Nanobody substitutions against a carrier domain-containing protein

The target was a carrier domain-containing protein from Alphaproteobacteria, or possibly one domain of it: MDSTAATDPDAVKERILELARVILKCESVGSQDHFLDLGGDSLVAPVLAGRIETEFGTRPEMEDIFTRSFGELAELVSAASASRR

The starting nanobody, numbered sequentially along its chain, was: EVQLVESGGGVVQPGGSLRLSCAASGFTGIFDLAYWYRQAAGIERELIASISSDGRADYVDSVKGRFTISRDNSENTMYLQMNSLRAEDTGLYYCAAMRIYRRTLTVDTYWGQGTLVTVSS

Backbone model:
């Protein structure tokens, strides 16, 4: 089992951007984009949180999904995932 | 000031049901998102259900099919109907509510103090 790839910050960021792109139905999502600016809402936020939890073993706080850039969110997820293992 | 007060917790047998309520006071308007967390002893709290202002609900897998979240916007109250309760559902149940400010990318989040649910034979 390769836990090192799961905690690589760049790999975590790339995956979170892809999840956001799919869930928000955008053509592209960059690390400086924000969930609300790309059309995210309270219906979609729990879906994104759930996918992140499934893939990384940690569920981000709703406040972070709504207020942070995707790059910042990825940093929080990387840190929380690493501290669990 | 805004206050969220949970009620409806108690002791119940496995397979039983409880209905939790969360009433908000001191707030004008409706919350954009309302949700329930639970916290068992020694574990970080977990989100279990959420509901948007238009009534669309989402659930984590461990409660799907057993729990139903709902809200009454005219009363600023939300509910959690818990059926088929299991011992692992034991914990302190918190409600939370959020107002989202899209223009400034900020939120206000309000928390209740919790109501205890104990599922034991």
């Amino acid at each position: 089992m390769d836990s090192t790839a799961a905690t690589d910050p760049d790999a975590v960021k790339e995956r979170i951007l892809e999840l956001a792109r799919v869930i928000l139905k955008c053509e592209s999502v960059g690390s400086q984009d924000h969930f609300l600016d790309l059309g995210g809402d309270s219906l979609v936020a729990p879906v994104l949180a759930g996918r992140i939890e499934t893939e990384f073993g940690t569920r981000p706080e709703m406040e972070d999904i709504f207020t942070r850039s995707f790059g910042e969110l990825a940093e929080l997820v990387s840190a929380a995932s690493a501290s669990r293992r | 000031e805004v206050q969220l007060v949970e009620s409806g917790g108690g002791v119940v047998q496995p397979g039983g049901s409880l209905r939790l309520s969360c009433a908000a006071s001191g707030f004008t308007g409706i919350f954009d998102l309302a949700y329930w967390y639970r916290q068992a002893a020694g574990i970080e709290r977990e989100l279990i259900a959420s509901i948007s202002s238009d009534g669309r609900a989402d659930y984590v897998d461990s409660v799907k099919g057993r729990f139903t979240i709902s809200r009454d916007n005219s009363e600023n109250t939300m509910y959690l109907q818990m059926n088929s309760l299991r011992a692992e559902d034991t914990g302190l149940y918190y409600c939370a509510a959020m107002r989202i400010y899209r223009r400034t990318l900020t939120v206000d989040t309000y928390w209740g103090q919790g109501t205890l649910v104990t599922v034991s034979s």

Every structure and every effect on binding described here was predicted by computation, not measured.

The first step, S52R/D54E in the nanobody's CDR2, was predicted to diminish binding. S52 had rested against target S42 and L43, while D54 had only grazed L43. The variant could not be placed reliably on the target, so crowding by the long arginine was only a possible explanation. The starting sequence remained the working design.

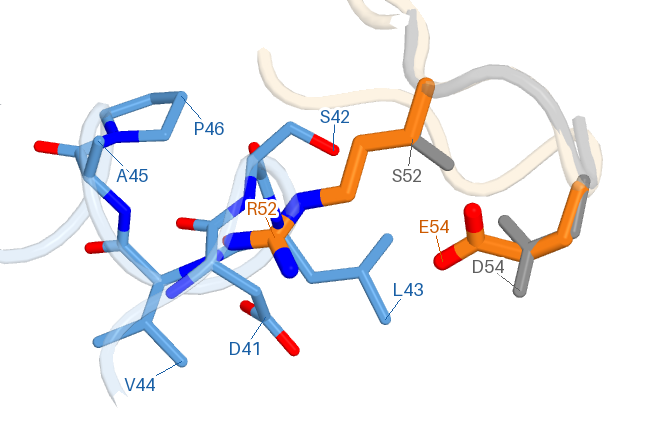
S52R/D54E is overlaid on the earlier design's pose near target D41, S42, L43, V44, A45 and P46, with old side chains gray, new ones orange and target residues blue. Here and below, any dashes link polar atoms that lie close in one sampled model; some don't hold up in repeat predictions, and the text doesn't count them.

R56V/T106S gave a better predicted binder and became the working design. In CDR2, valine lay against target L43 as arginine had, and in CDR3, serine brushed target T67 as lightly as threonine had. A compact nonpolar side chain plausibly suited the leucine better than a long charged one, although neither substitution was tested alone.

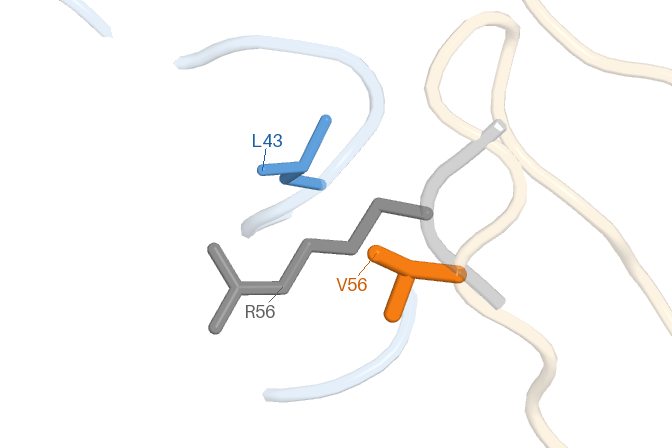
R56V is shown beside target L43.

S50T/D58N, both in CDR2, was predicted to boost binding and was carried forward. S50 had scarcely reached target P46, whereas threonine, with its extra methyl group, settled against the ring. Asparagine kept the aspartate's contact with the same proline. Closer packing, the removal of a charge beside a nonpolar residue, or both may have helped.

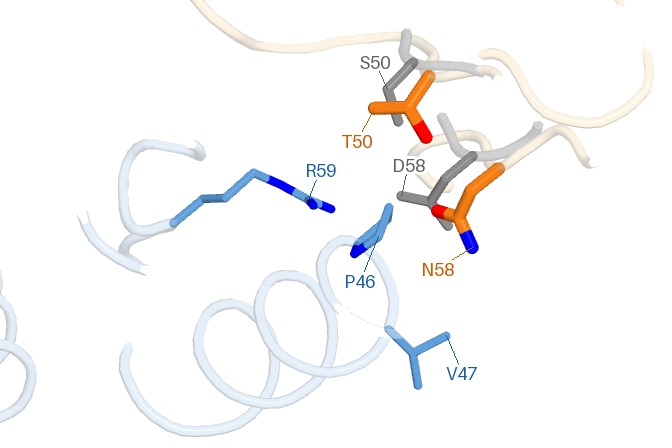
S50T/D58N is shown with target P46, V47 and R59.

T50F/S52T was expected to reduce affinity sharply. Phenylalanine still met target P46, but T52 kept only L43 of the serine's two target partners. Elsewhere, binder D32 lost its backbone hydrogen bond to target S42, and binder L47 and N58 parted from target R59 and P46, respectively. These scattered losses suggested that the added bulk had pushed the surfaces apart.

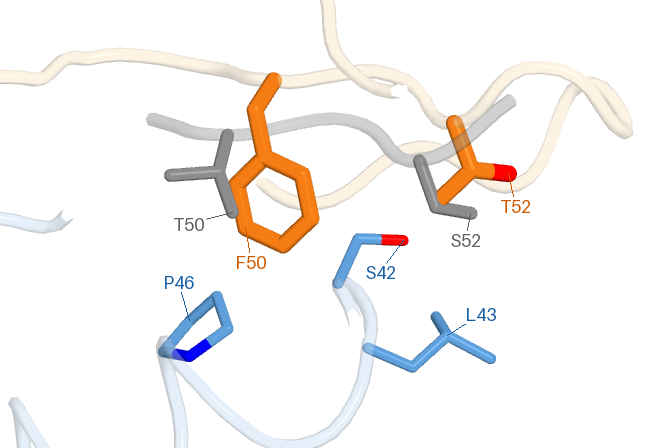
T50F/S52T appears with target S42, L43 and P46.

T50L/I100Y made a far poorer predicted binder. In the working design, T50 sat against target P46, and I100 in CDR3 against the hydrophobic target pair L36 and F66. Both replacements were larger and may have overfilled their sites, but no dependable model of the complex emerged to show this.

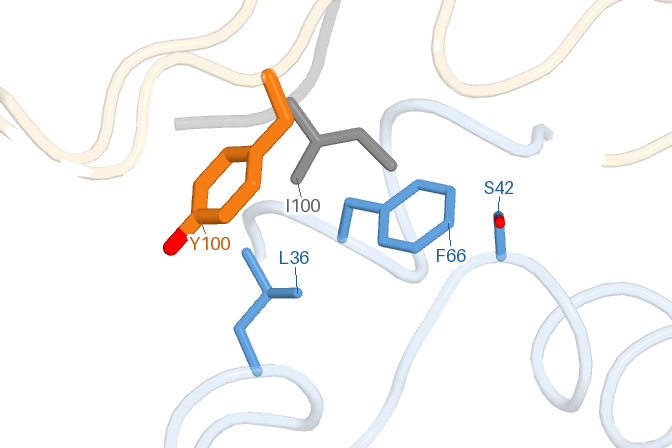
I100Y is overlaid on the earlier design's pose near target L36, S42 and F66.

M98L/L105N, in CDR3, was predicted to diminish binding greatly. Methionine had spanned target M62, E63 and F66, while the shorter, branched leucine reached only F66. N105 formed a hydrogen bond to target D37 in place of leucine's packing against H34, L36 and D37, and binder R102 no longer leaned on target L36. One new polar bond apparently could not replace so much packing.

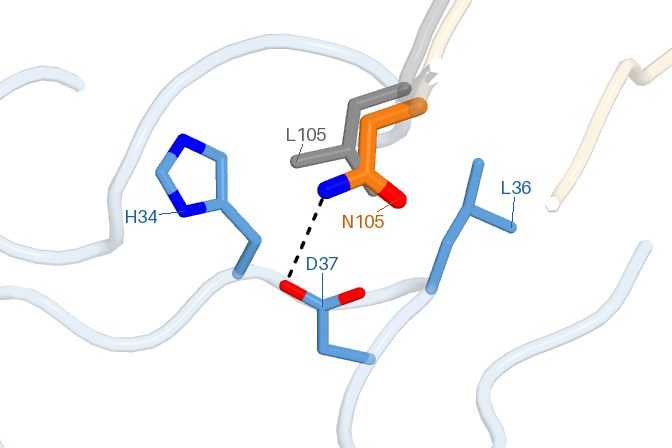
L105N is shown with target H34, L36 and D37.

With V56I/I100P, a large reduction in affinity was expected. V56 had touched target L43, and I100 target L36 and F66, but the variant's position on the target was uncertain. Isoleucine adds just one carbon to valine, whereas proline restricts the backbone and removes its amide hydrogen. A distorted CDR3 was therefore the likelier, though unproven, cause.

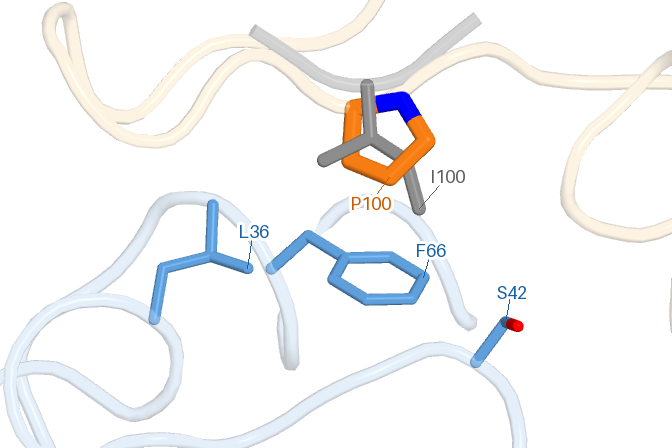
I100P appears near target L36, S42 and F66.

S52P/R102K was a poorer predicted binder than the working design. Proline retained the contacts with target S42 and L43, although binder V56 lost touch with L43. In CDR3, lysine stayed against target L36 but lacked arginine's hydrogen bonds to the backbone of target L36 and G40, perhaps because a single amine cannot span acceptors as a guanidinium group can. A new salt bridge between binder E44 and target R84 did not make up the difference.

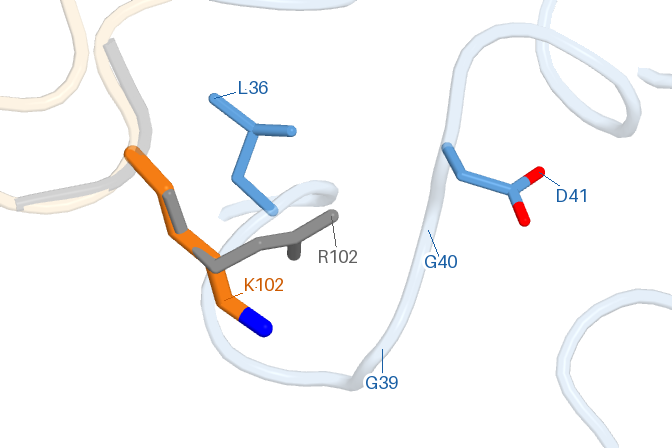
R102K is shown with target L36, G39, G40 and D41.

T50N/T109P was predicted to diminish binding severely. T50 had rested on target P46, and T109 in CDR3 had formed a hydrogen bond with target E63. The modelled complex was too uncertain to reveal what replaced these contacts. Asparagine's polar amide may have been a poor match for the target's proline ring, or the new binder proline may have strained the base of CDR3.

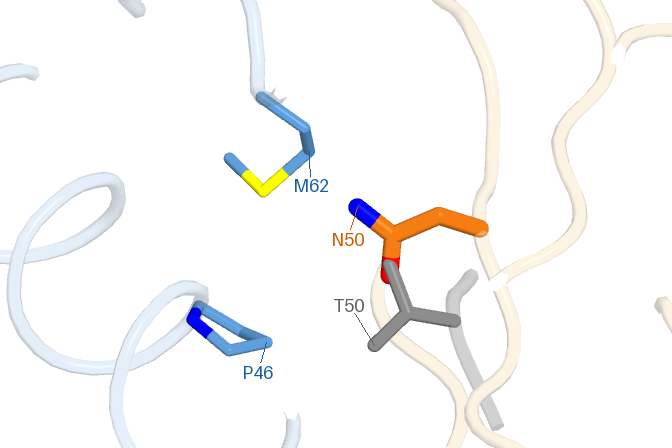
T50N is shown near target P46 and M62.

The single CDR3 substitution Y101L was expected to reduce affinity. Tyrosine had made only glancing contact with target L36, and leucine made no consistent contact with the target. So small a change at the interface did not readily explain the result.

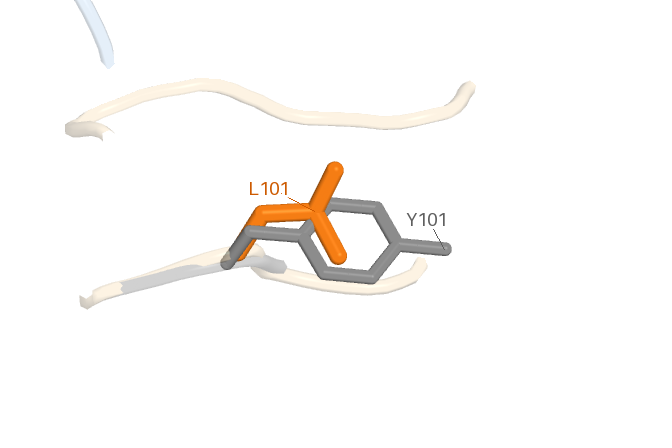
Y101L is shown with no target residue close enough to be drawn.

L105V left predicted binding essentially unchanged. Leucine had lain against target H34, L36 and D37, while valine kept H34 and picked up target T67. The smaller nonpolar side chain seemed to trade one set of contacts for a comparable one. The working design kept its leucine.

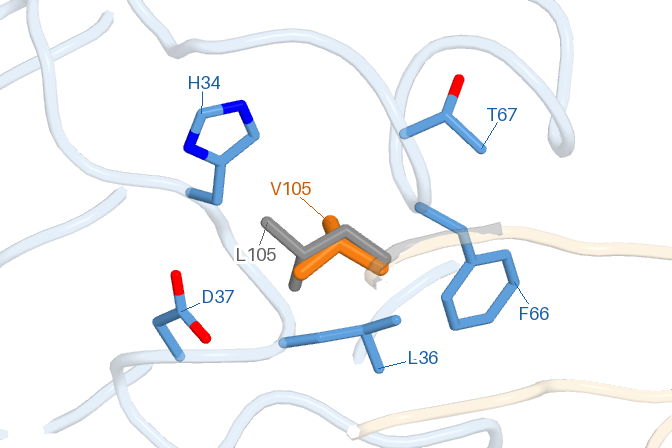
L105V appears among target H34, L36, D37, F66 and T67.

S106D/T109V, in CDR3, produced a much poorer predicted binder. S106 had only skimmed target T67, and the hydroxyl of T109 had bonded to target E63. Valine has threonine's shape without its hydroxyl, while aspartate added a negative charge to a loop facing the acidic target residues D37 and E63. Charge repulsion was a plausible cause, but with no trustworthy placement of the variant, the contacts could not settle the matter.

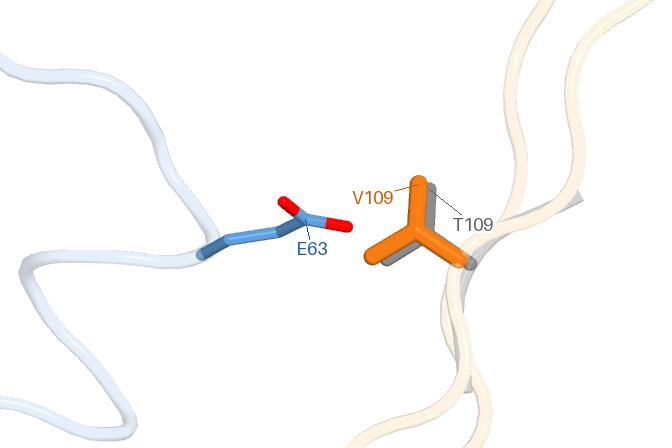
T109V is overlaid on the earlier design's pose beside target E63.

I100L/L105F was expected to reduce affinity by a wide margin. L100 held on to target F66, and F105 to target H34 and D37, but both positions lost their contact with target L36. Since both side chains stayed hydrophobic, the step suggested that this patch was sensitive to shape. Valine at 105 had given up L36 at no evident cost, which pointed toward the altered branching at 100 or the bulk of the ring at 105.

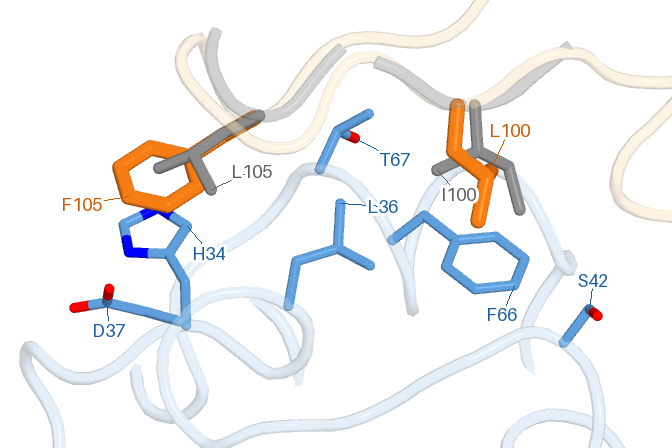
I100L/L105F is shown with target H34, L36, D37, S42, F66 and T67.

For S52K/L105Y, the prediction was greatly diminished binding. Lysine formed a salt bridge with target D41 and stayed against S42, but gave up the serine's contact with L43. Tyrosine lay against target H34, D37 and T67 and hydrogen-bonded to D37, while losing L36. Beyond these sites, binder D32 lost its backbone hydrogen bond to target S42, and binder L33 and L47 separated from target M62 and R59, respectively. The larger side chains appeared to gain local polar bonds at the expense of the overall fit.

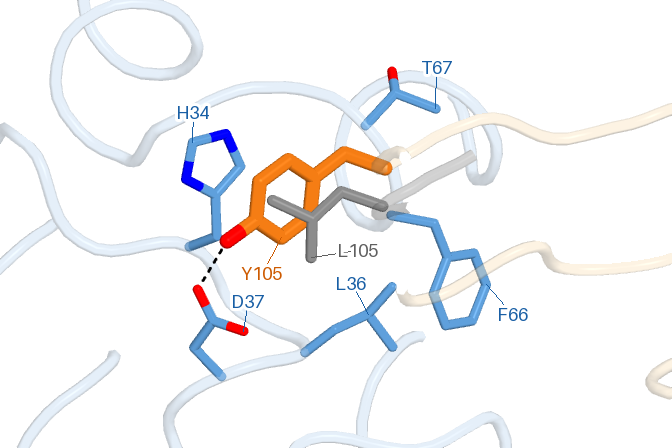
L105Y appears with target H34, L36, D37, F66 and T67.

Y35M, in CDR1, was expected to enhance affinity and joined the working design. Just before this step, tyrosine had made only marginal contact with target M62, whereas methionine nestled against it. The gain came despite the loss of a salt bridge between binder R45 and target E61 and of the hydrogen bond between binder T109 and target E63. A flexible nonpolar chain probably fitted the target methionine better than a rigid ring, and neither polar bond seemed essential.

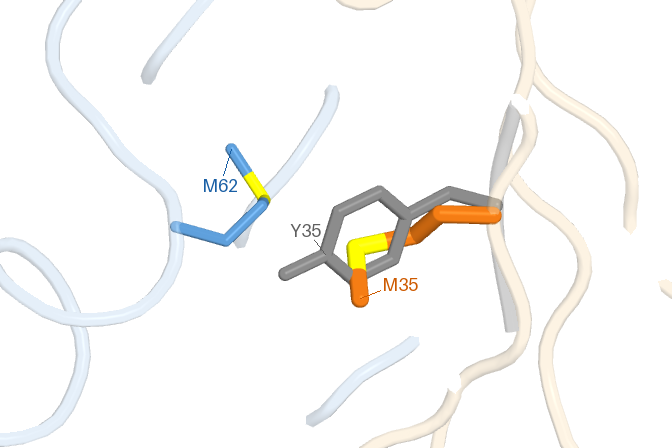
Y35M is shown beside target M62.

L33D/S52D gave a far poorer predicted binder. L33 in CDR1 had been lodged against target S42, M62 and F66, and S52 against target S42 and L43. No reliable arrangement was found for the variant. Burying carboxylates against nonpolar side chains is generally costly, and the nearby target D41 may also have repelled D52.

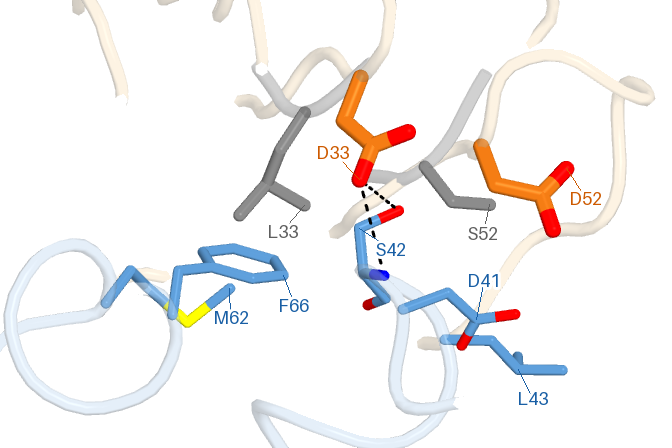
L33D/S52D is shown with target D41, S42, L43, M62 and F66.

The best design overall carried Y35M/S50T/R56V/D58N/T106S and was a far better predicted binder than the starting nanobody, with a confidently modelled interface. Its sequence was: EVQLVESGGGVVQPGGSLRLSCAASGFTGIFDLAMWYRQAAGIERELIATISSDGVANYVDSVKGRFTISRDNSENTMYLQMNSLRAEDTGLYYCAAMRIYRRTLSVDTYWGQGTLVTVSS

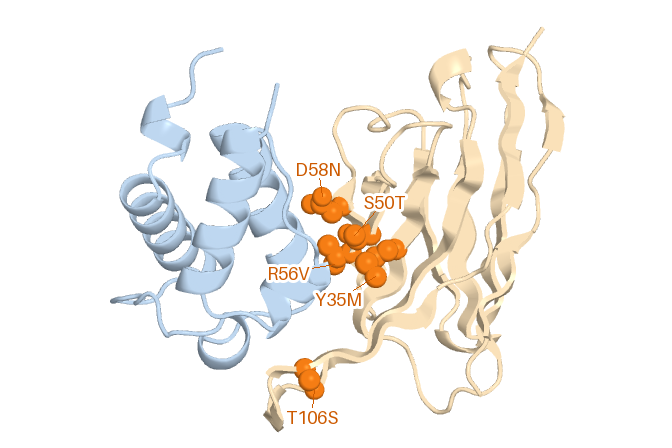
The whole final complex is shown with the target pale blue, the binder pale orange and the side chains that differ from the start as orange spheres.

Against this target, the predictions favored closely fitting nonpolar side chains over the patch formed by target L36, M62 and F66. Binder L33, M35, M98, I100 and V107 covered it, and methionine at 35 was the only gain traced to a single substitution. At binder position 105, leucine and valine served about equally. The polar anchors were binder R102, bonded to the backbone of target L36 and G40, and the backbone of binder D32, bonded to target S42, while the framework residue L47 rested on target R59.

In CDR2, the predictions favored small, uncharged residues: T50 and N58 against target P46, S52 against target S42 and L43, and V56 against L43. They argued against bulk at binder position 50, charge at 33 or 52, proline at 52, 100 or 109, aromatic or polar residues at 105, and replacing M98, I100 or R102. Those cautions all came from paired substitutions, so the cost of each alone remained uncertain. Across the series, keeping the snug hydrophobic fit appeared to matter more for predicted binding than adding a salt bridge or hydrogen bond.